# Reading a minibinder interface on a Holliday junction resolvase

The target, a Holliday junction resolvase from a Caldilineaceae bacterium: MSAPTGTWKHAERTIARMLGLRRVGNSGRNTPDAAGAHLVAEVKHGRRYRLAKWLHAELDKAFVKAGPNRLGVVVIHEPGQSYGDSVVCMRLQDYADWHVSPMAGASDDDLAILAPDDSEPDSG

The starting minibinder, 63 residues long: SEEEEALERAERLLRILAKALKKATSEFARMRVYRERDRILERMEQRYGPEAYRELERVFNDA

Computed backbone of the complex, before any changes:
Amino acid sequence: MSAPTGTWKHAERTIARMLGLRRVGNSGRNTPDAAGAHLVAEVKHGRRYRLAKWLHAELDKAFVKAGPNRLGVVVIHEPGQSYGDSVVCMRLQDYADWHVSPMAGASDDDLAILAPDDSEPDSG
Amino acid sequence: SEEEEALERAERLLRILAKALKKATSEFARMRVYRERDRILERMEQRYGPEAYRELERVFNDA
């Protein structure tokens, strides 16, 4: 039986793993939930963060329009907002598919089988 | 043996890739997985022969 507190910790762990990030220890109010070399993620979990149905619908439509070889995003721009302040939205899995290595969870030892071979045998 | 250890490492990588394939939501993402799979299969065939390729391909397909 899982408590509600365990549920949001699991969500943070799972999302960090999908993004190839490490969870950051709680050392202050401004500490991100997960971080890596070039990406910081804040994970919000709970009913008060439920997204509007229209946004889900627009994301689904963008996915269909993008097709198999493009990343579909929804850009939200409000009247009076500078264009650079617009918000880009995409599904987390789409972001991961495009920007996170499919082998991000692999160990360095395992990856070593793909390293360039200085002494590639060719006469043996 | 060195070959057995290398094959075990390749199998672990292929299982990670098979899991990533199940999660992929786009053809782009699937092609990235297949590209990495092919890199592993071809390296292991080069080093250990066509039977290594076939065994590892089966591991990926069955994972």

Every structure here is modeled, so each effect on binding is a prediction rather than a measurement. Residues numbered above 63 are the target's, and lower numbers are the binder's unless marked otherwise.

The site runs mainly from Asp97 to Asp117, mixing acidic side chains, hydrophobic ones and exposed loop backbone. The binder's first helix lies against Pro102, Met103 and the target helix carrying Asp110 and Ile113. Its second helix stretches from Trp98 past Leu114 to Asp117, and the connecting loop sits by Asp97. Each variant is compared with the baseline, the best design so far.

## 1. Positions 9, 23, 28 and 43

What happens when R9Y, K23F, F28L and R43E enter the starting design together?

Prediction: The calculation strongly disfavors this variant and finds no reliable pose. In the baseline, Arg9 rests on Asp110 and Ile113, Phe28 on Trp98, and Arg43 hydrogen bonds to the backbone from Ile113 to Ala115. Losing three positive charges beside an acidic site may hurt, but no single substitution can be blamed.

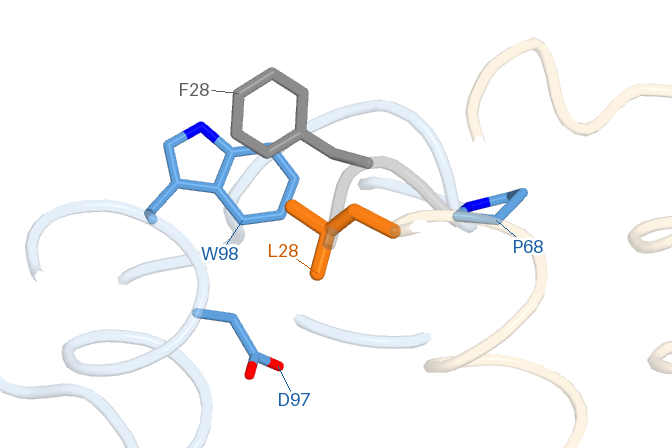
F28L near target Pro68, Asp97 and Trp98, with the old side chain gray, the new one orange and target residues blue, as in all the close-ups. Dashes in these pictures mark polar contacts in a single prediction; only those that persist from model to model count as bonds in the text.

## 2. Positions 20, 23, 40 and 43

How does the binder fare with A20R, K23E, I40V and R43K?

Prediction: This variant is favored and becomes the baseline, carrying all four substitutions forward. Ala20 only grazes Pro102, whereas Arg20 lies against it and hydrogen bonds to the backbone of Val100 and Ser101. Val40 and Lys43 preserve the packing on Leu114, though Lys43 keeps only the backbone bond to Ala115. Glu23 makes little contact. Arginine's reach is a plausible source of the gain, but it is not tested alone.

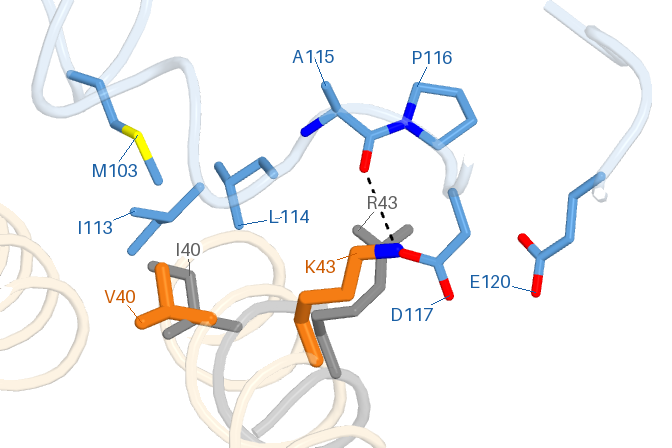
R43K and I40V beside target Ile113, Leu114 and Ala115.

## 3. Positions 32 and 43

What do two aromatics, R32Y and K43F, do in the second helix?

Prediction: They are strongly disfavored. Tyr32 lies on Ser101 and Pro102 but lacks Arg32's hydrogen bonds to the Asp97 and Val100 backbone. Phe43 meets Ile113 and Leu114 but cannot bond to Ala115. Ring packing seems a poor exchange for charged hydrogen-bond donors here.

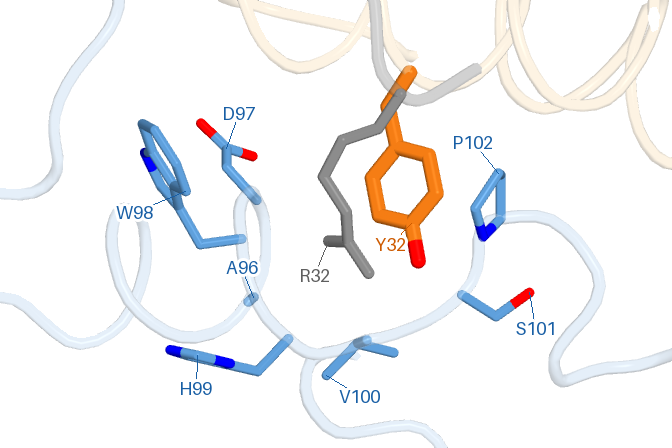
R32Y beside target Asp97, Val100, Ser101 and Pro102.

## 4. Positions 6, 9, 13 and 28

How does the calculation judge A6Y, R9L, L13I and F28W?

Prediction: It disfavors them heavily, and the binder has no trustworthy placement. Baseline Leu13 nestles among Met103, Asp110, Leu111, Ile113 and Leu114. Isoleucine branches closer to the backbone and may fit poorly there, although the larger rings at 6 and 28 or the loss of Arg9 could also matter.

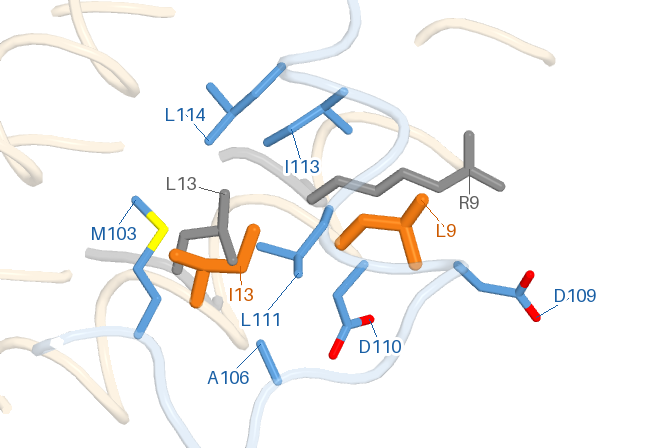
L13I and R9L near target Met103, Asp110 and Ile113.

## 5. Positions 17 and 36

What follows from L17F with E36Q?

Prediction: The pair is disfavored by a wide margin, leaving the pose uncertain. Leu17 and Glu36 both press on Pro102 and Met103 in the baseline, from different helices. A rigid ring may crowd this shared patch, but the effect of neutralizing Glu36 cannot be separated out.

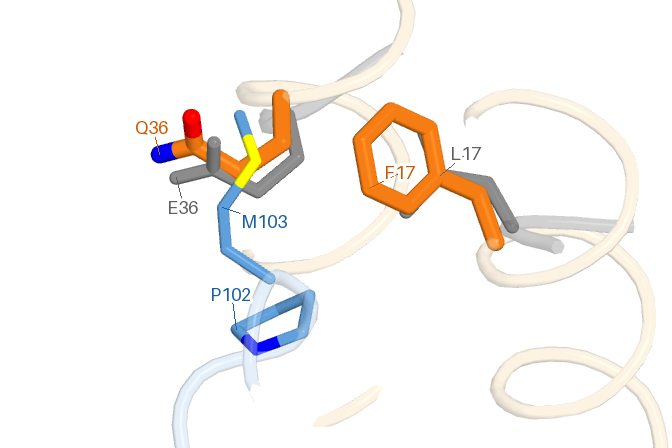
L17F and E36Q at target Pro102 and Met103.

## 6. Positions 17 and 28

And if L17Y is paired with F28L?

Prediction: This variant is also strongly disfavored. Tyr17 still meets Pro102 and Met103, and Leu28 still meets Trp98. Nearby, however, Leu13 loses Met103, and Arg20 trades its backbone bond with Ser101 for one with Ala104. A ring at 17 may disturb its neighbors, while leucine may cover Trp98 less well.

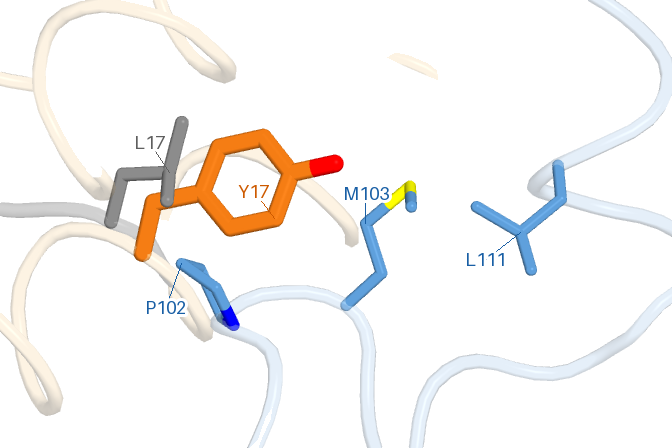
L17Y near target Pro102, Met103 and Leu111.

## 7. Positions 20 and 47

What is the effect of replacing two arginines through R20M and R47H?

Prediction: The calculation plainly disfavors it. Met20 keeps the packing on Pro102 without the bonds to Val100 and Ser101. His47 scarcely reaches Asp117, whereas Arg47 forms a salt bridge with it and bonds to the Ile113 and Ala115 backbone. Both arginines probably contribute through their polar tips, in unknown shares.

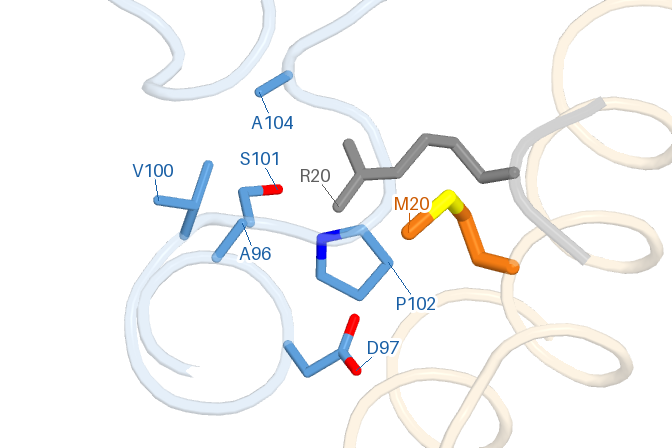
R20M beside target Val100, Ser101 and Pro102.

## 8. Positions 13, 17, 23 and 32

Where do L13K, L17N, E23D and R32D leave the design?

Prediction: It is heavily disfavored, with no dependable pose. Both leucines that cover Met103 turn polar, and burying polar groups costs them their water. Aspartate at 32 also cannot donate hydrogen bonds to the target backbone as arginine does. Any of these could contribute.

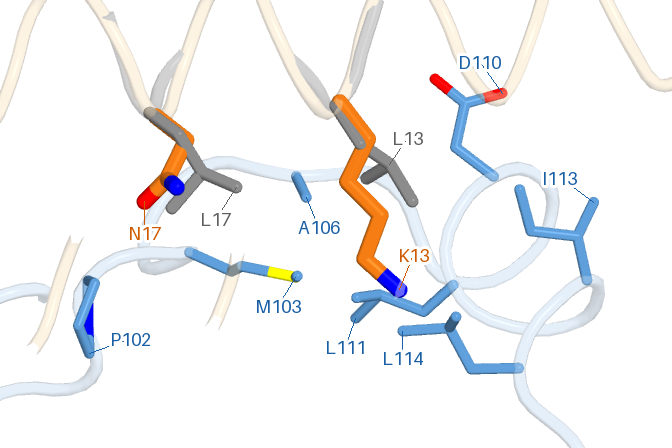
L13K and L17N near target Pro102, Met103 and Leu111, with the variant laid onto the baseline's pose.

## 9. Positions 13 and 47

What comes of combining L13R and R47E?

Prediction: The calculation strongly disfavors the pair and cannot place the binder with confidence. Arginine brings a charge into Leu13's largely hydrophobic surroundings, even with Asp110 nearby. Glutamate at 47 would turn the attraction to Asp117 into repulsion.

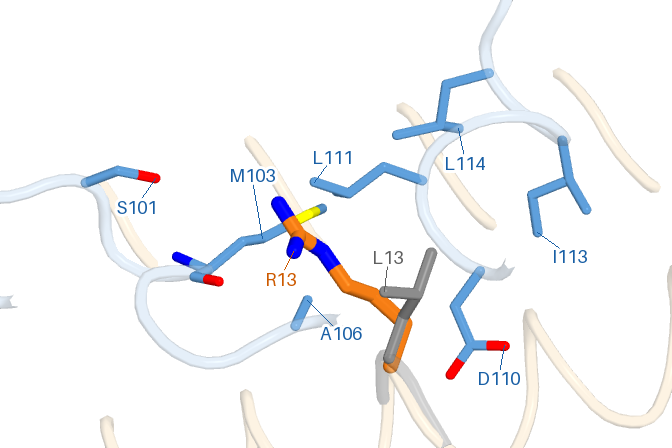
L13R near target Met103, Asp110 and Leu114, with the variant laid onto the baseline's pose.

## 10. Positions 20 and 36

How does R20M fare alongside E36N?

Prediction: This combination is strongly disfavored, and no convincing pose emerges. Methionine cannot supply Arg20's backbone bonds, and asparagine shortens the side chain by Pro102 and Met103. Variant 7 keeps a pose with Met20, so E36N or the pairing may add to the damage.

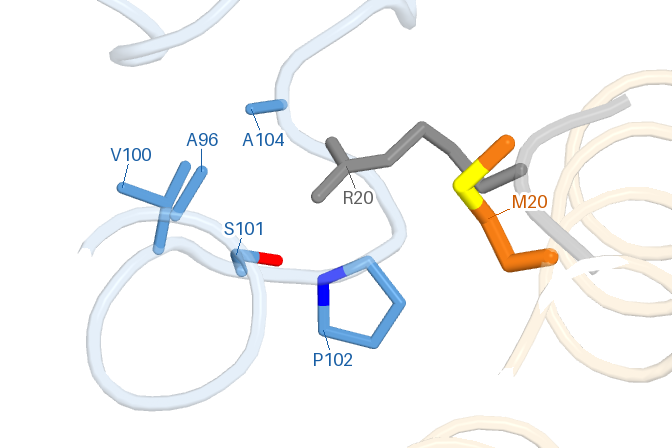
R20M near target Val100, Ser101 and Pro102.

## 11. Positions 13 and 25

What about L13T with the loop substitution T25L?

Prediction: The variant is disfavored by a large margin and lacks a credible pose. Threonine is smaller and more polar than Leu13 and would probably leave its pocket underfilled. Replacing Thr25, which rests on Gln93, may also unsettle the loop.

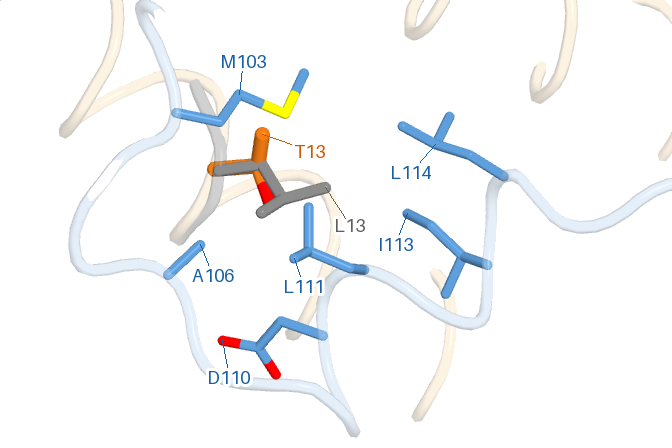
L13T near target Met103, Leu111 and Leu114, with the variant laid onto the baseline's pose.

## 12. Positions 24 and 29

What do A24S in the loop and A29G in the second helix bring?

Prediction: The calculation strongly favors them, and both pass into the new baseline. Ala24 has no persistent target contact, but Ser24 hydrogen bonds to Asp97. Gly29 gives up most of alanine's contact with that aspartate, while the backbone of Ser26 gains a bond to it. Removing the methyl group may let the loop settle around the carboxylate, though the credit belongs to the pair.

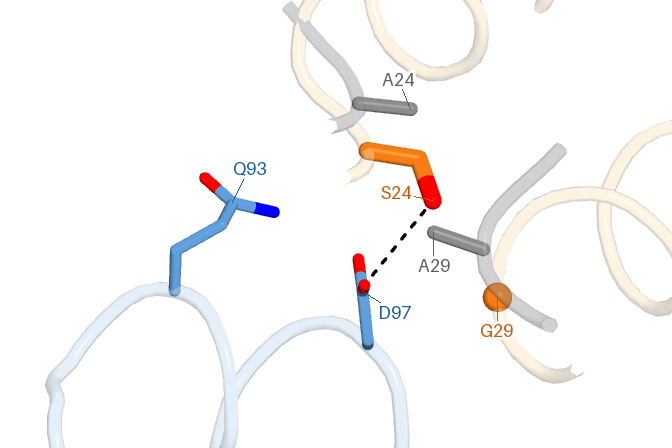
A24S and A29G near target Gln93 and Asp97.

## 13. Positions 28 and 32

How do F28Y and R32I compare with this baseline?

Prediction: They are clearly disfavored. Tyr28 stays on Trp98, but the backbone-to-backbone bond that Phe28 makes with Pro68 disappears. Ile32 retains Pro102 and loses the bonds to Asp97 and Val100. As in variant 3, packing at 32 does not appear to replace arginine's hydrogen bonds.

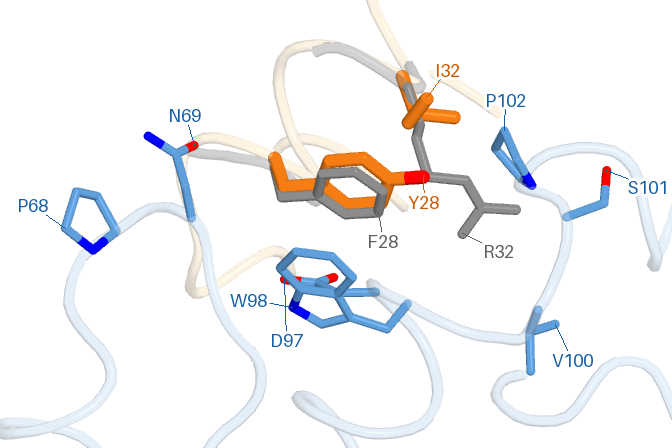
R32I and F28Y near target Pro68, Asp97, Trp98 and Pro102.

## 14. Positions 13 and 27

What results from L13F together with E27D?

Prediction: This variant is strongly disfavored. Phe13 keeps Met103 and Leu114 and reaches Ala106, but loses Asp110 and Ile113. Arg9 and Arg12 stop packing against Asp110, with Arg9 now meeting Asp109, and Ile16 leaves Ala106. Asp27 rests on Pro68 as Glu27 does, so the likelier cause is the ring displacing the first helix.

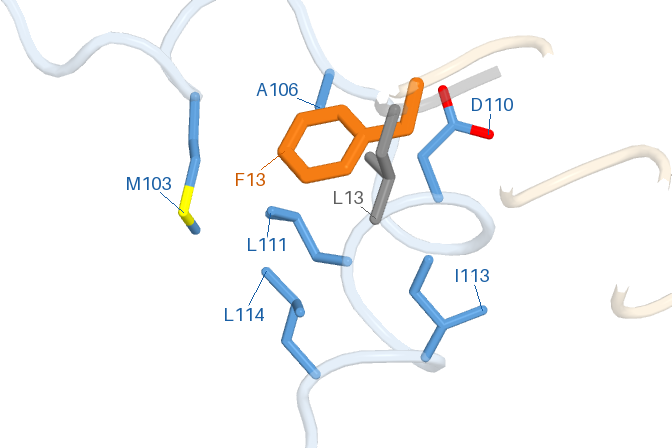
L13F among target Met103, Ala106, Asp110, Ile113 and Leu114.

## 15. Positions 10 and 39

How does the design respond to A10R and R39F?

Prediction: The calculation disfavors it heavily. Arg10 lies against Ile113, which alanine only brushes, and Phe39 keeps Arg39's contact with Leu114. Arg9 gains Asp109, while Lys43 loses its bond to Ala115. These modest shifts do not readily explain so large a drop.

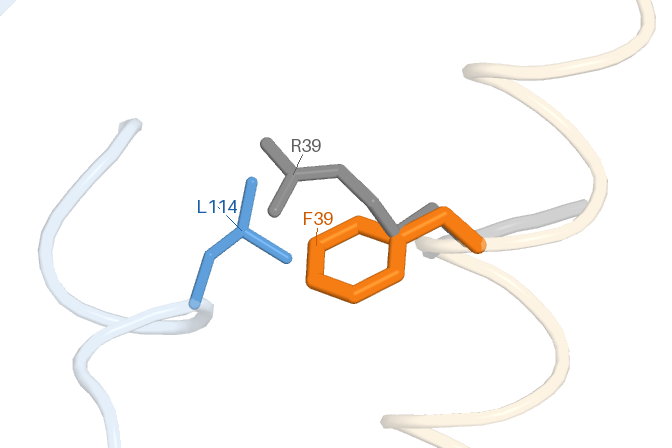
R39F beside target Leu114.

## 16. Positions 20, 23, 36 and 40

What is expected of R20T, E23D, E36K and V40I?

Prediction: The set is strongly disfavored. Thr20 bonds to the Pro102 backbone in place of Arg20's bonds to Ala96, Val100 and Ser101. Asp23 loses the salt bridge that Glu23 now makes with the target's Arg17. Lys36 and Ile40 keep their positions' packing, so lost reach at 20 and 23 is a reasonable explanation.

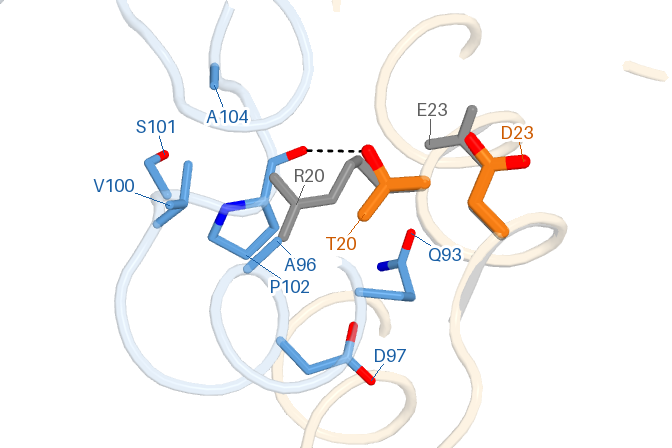
R20T and E23D near target Gln93, Ala96, Val100 and Pro102.

## 17. Positions 12, 13, 27 and 28

How do R12I, L13K, E27D and F28W work together?

Prediction: They are disfavored by a wide margin, with no reliable docking. Isoleucine cannot keep Arg12's salt bridge to Asp110, and lysine again puts a charge in Leu13's pocket. The residues facing Pro68 and Trp98 change too, so the causes remain entangled.

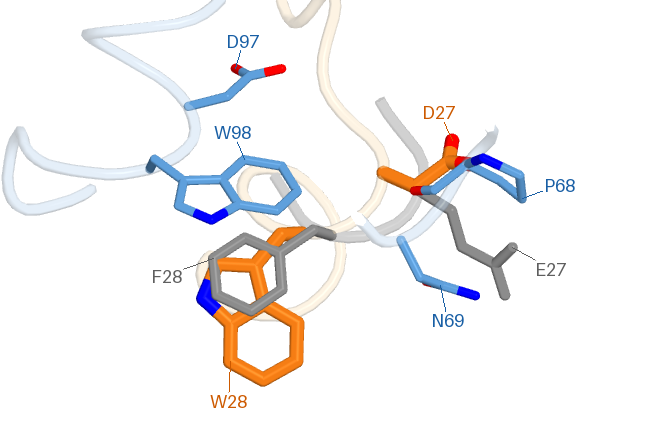
F28W and E27D near target Pro68 and Trp98, with the variant laid onto the baseline's pose.

## 18. Positions 13 and 39

What does L13Y do in company with R39L?

Prediction: The calculation strongly disfavors this variant and settles on no convincing pose. Tyrosine adds bulk and a hydroxyl where Leu13 meets Met103, Ile113 and Leu114, which may fit as poorly as phenylalanine seems to. Replacing Arg39, beside Leu114, could also contribute.

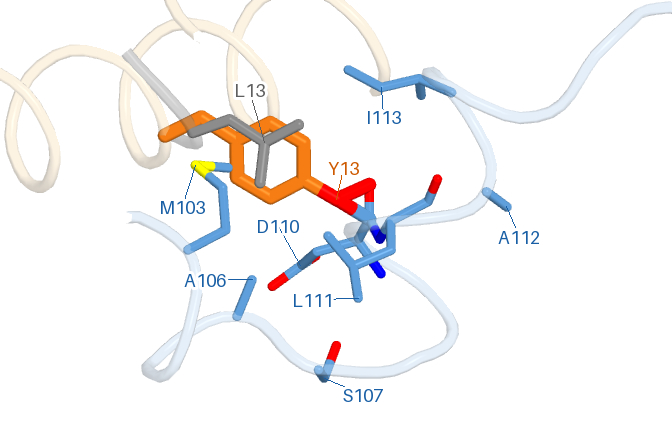
L13Y near target Met103, Asp110, Leu111 and Ile113.

## 19. Positions 36 and 46

What is the effect of E36S and Q46R in the second helix?

Prediction: The pair is neither favored nor disfavored, and the baseline stays. Ser36 only skims Pro102, where Glu36 packs. Gln46 hardly reaches Glu120, and Arg46 finds no lasting partner. Ile16 gains Met103 while Arg39 loses Leu114. Glu36's packing appears dispensable in this setting.

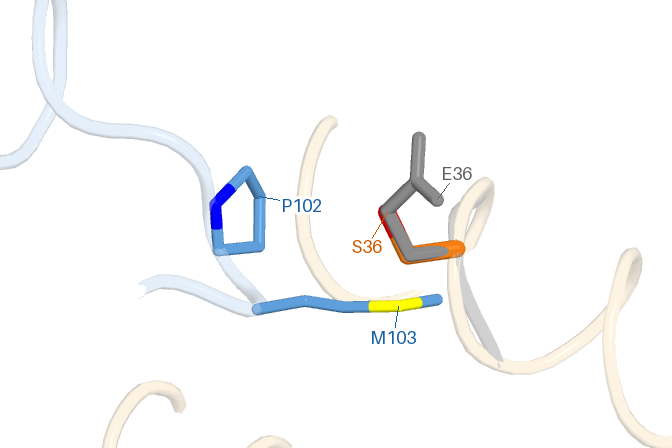
E36S beside target Pro102 and Met103.

## What this target wants

The best design is variant 12, which carries A20R, K23E, A24S, A29G, I40V and R43K. The calculation strongly favors it over the start and models its interface with confidence.

Its sequence: SEEEEALERAERLLRILAKRLKESTSEFGRMRVYRERDRVLEKMEQRYGPEAYRELERVFNDA

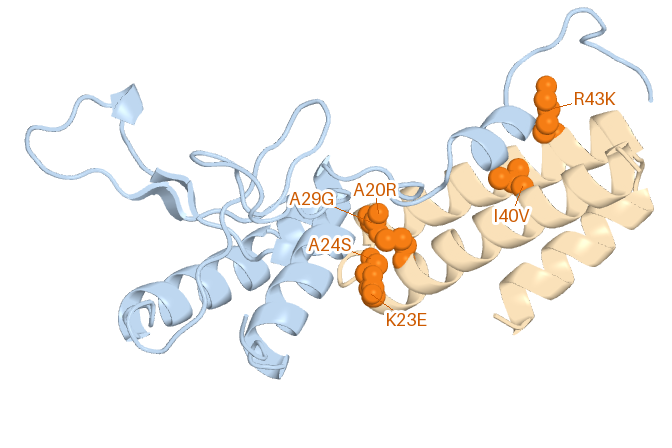
The whole final complex, with the target pale blue, the binder pale orange and side chains that differ from the start as orange spheres.

The predictions favor a closely fitted hydrophobic center: Leu13 against Met103, Ile113 and Leu114, Leu17 on Pro102 and Met103, and Phe28 on Trp98. Every variant altering these positions is disfavored, though always with other substitutions present.

Around that center, they favor long, positive side chains. Arg20 and Arg32 bond to the target backbone between Ala96 and Ser101, Arg12 pairs with Asp110, and Lys43 reaches Ala115 and Glu120. Arg47 also appears worth keeping, and Glu23 complements the target's Arg17. At Asp97, small residues are favored, with Ser24, Thr25 and Ser26 supplying hydrogen bonds and Gly29 apparently leaving room.

The predictions argue against rings or polar groups at 13 and 17, acids at 32, 43 and 47, and trading backbone hydrogen bonds for packing alone.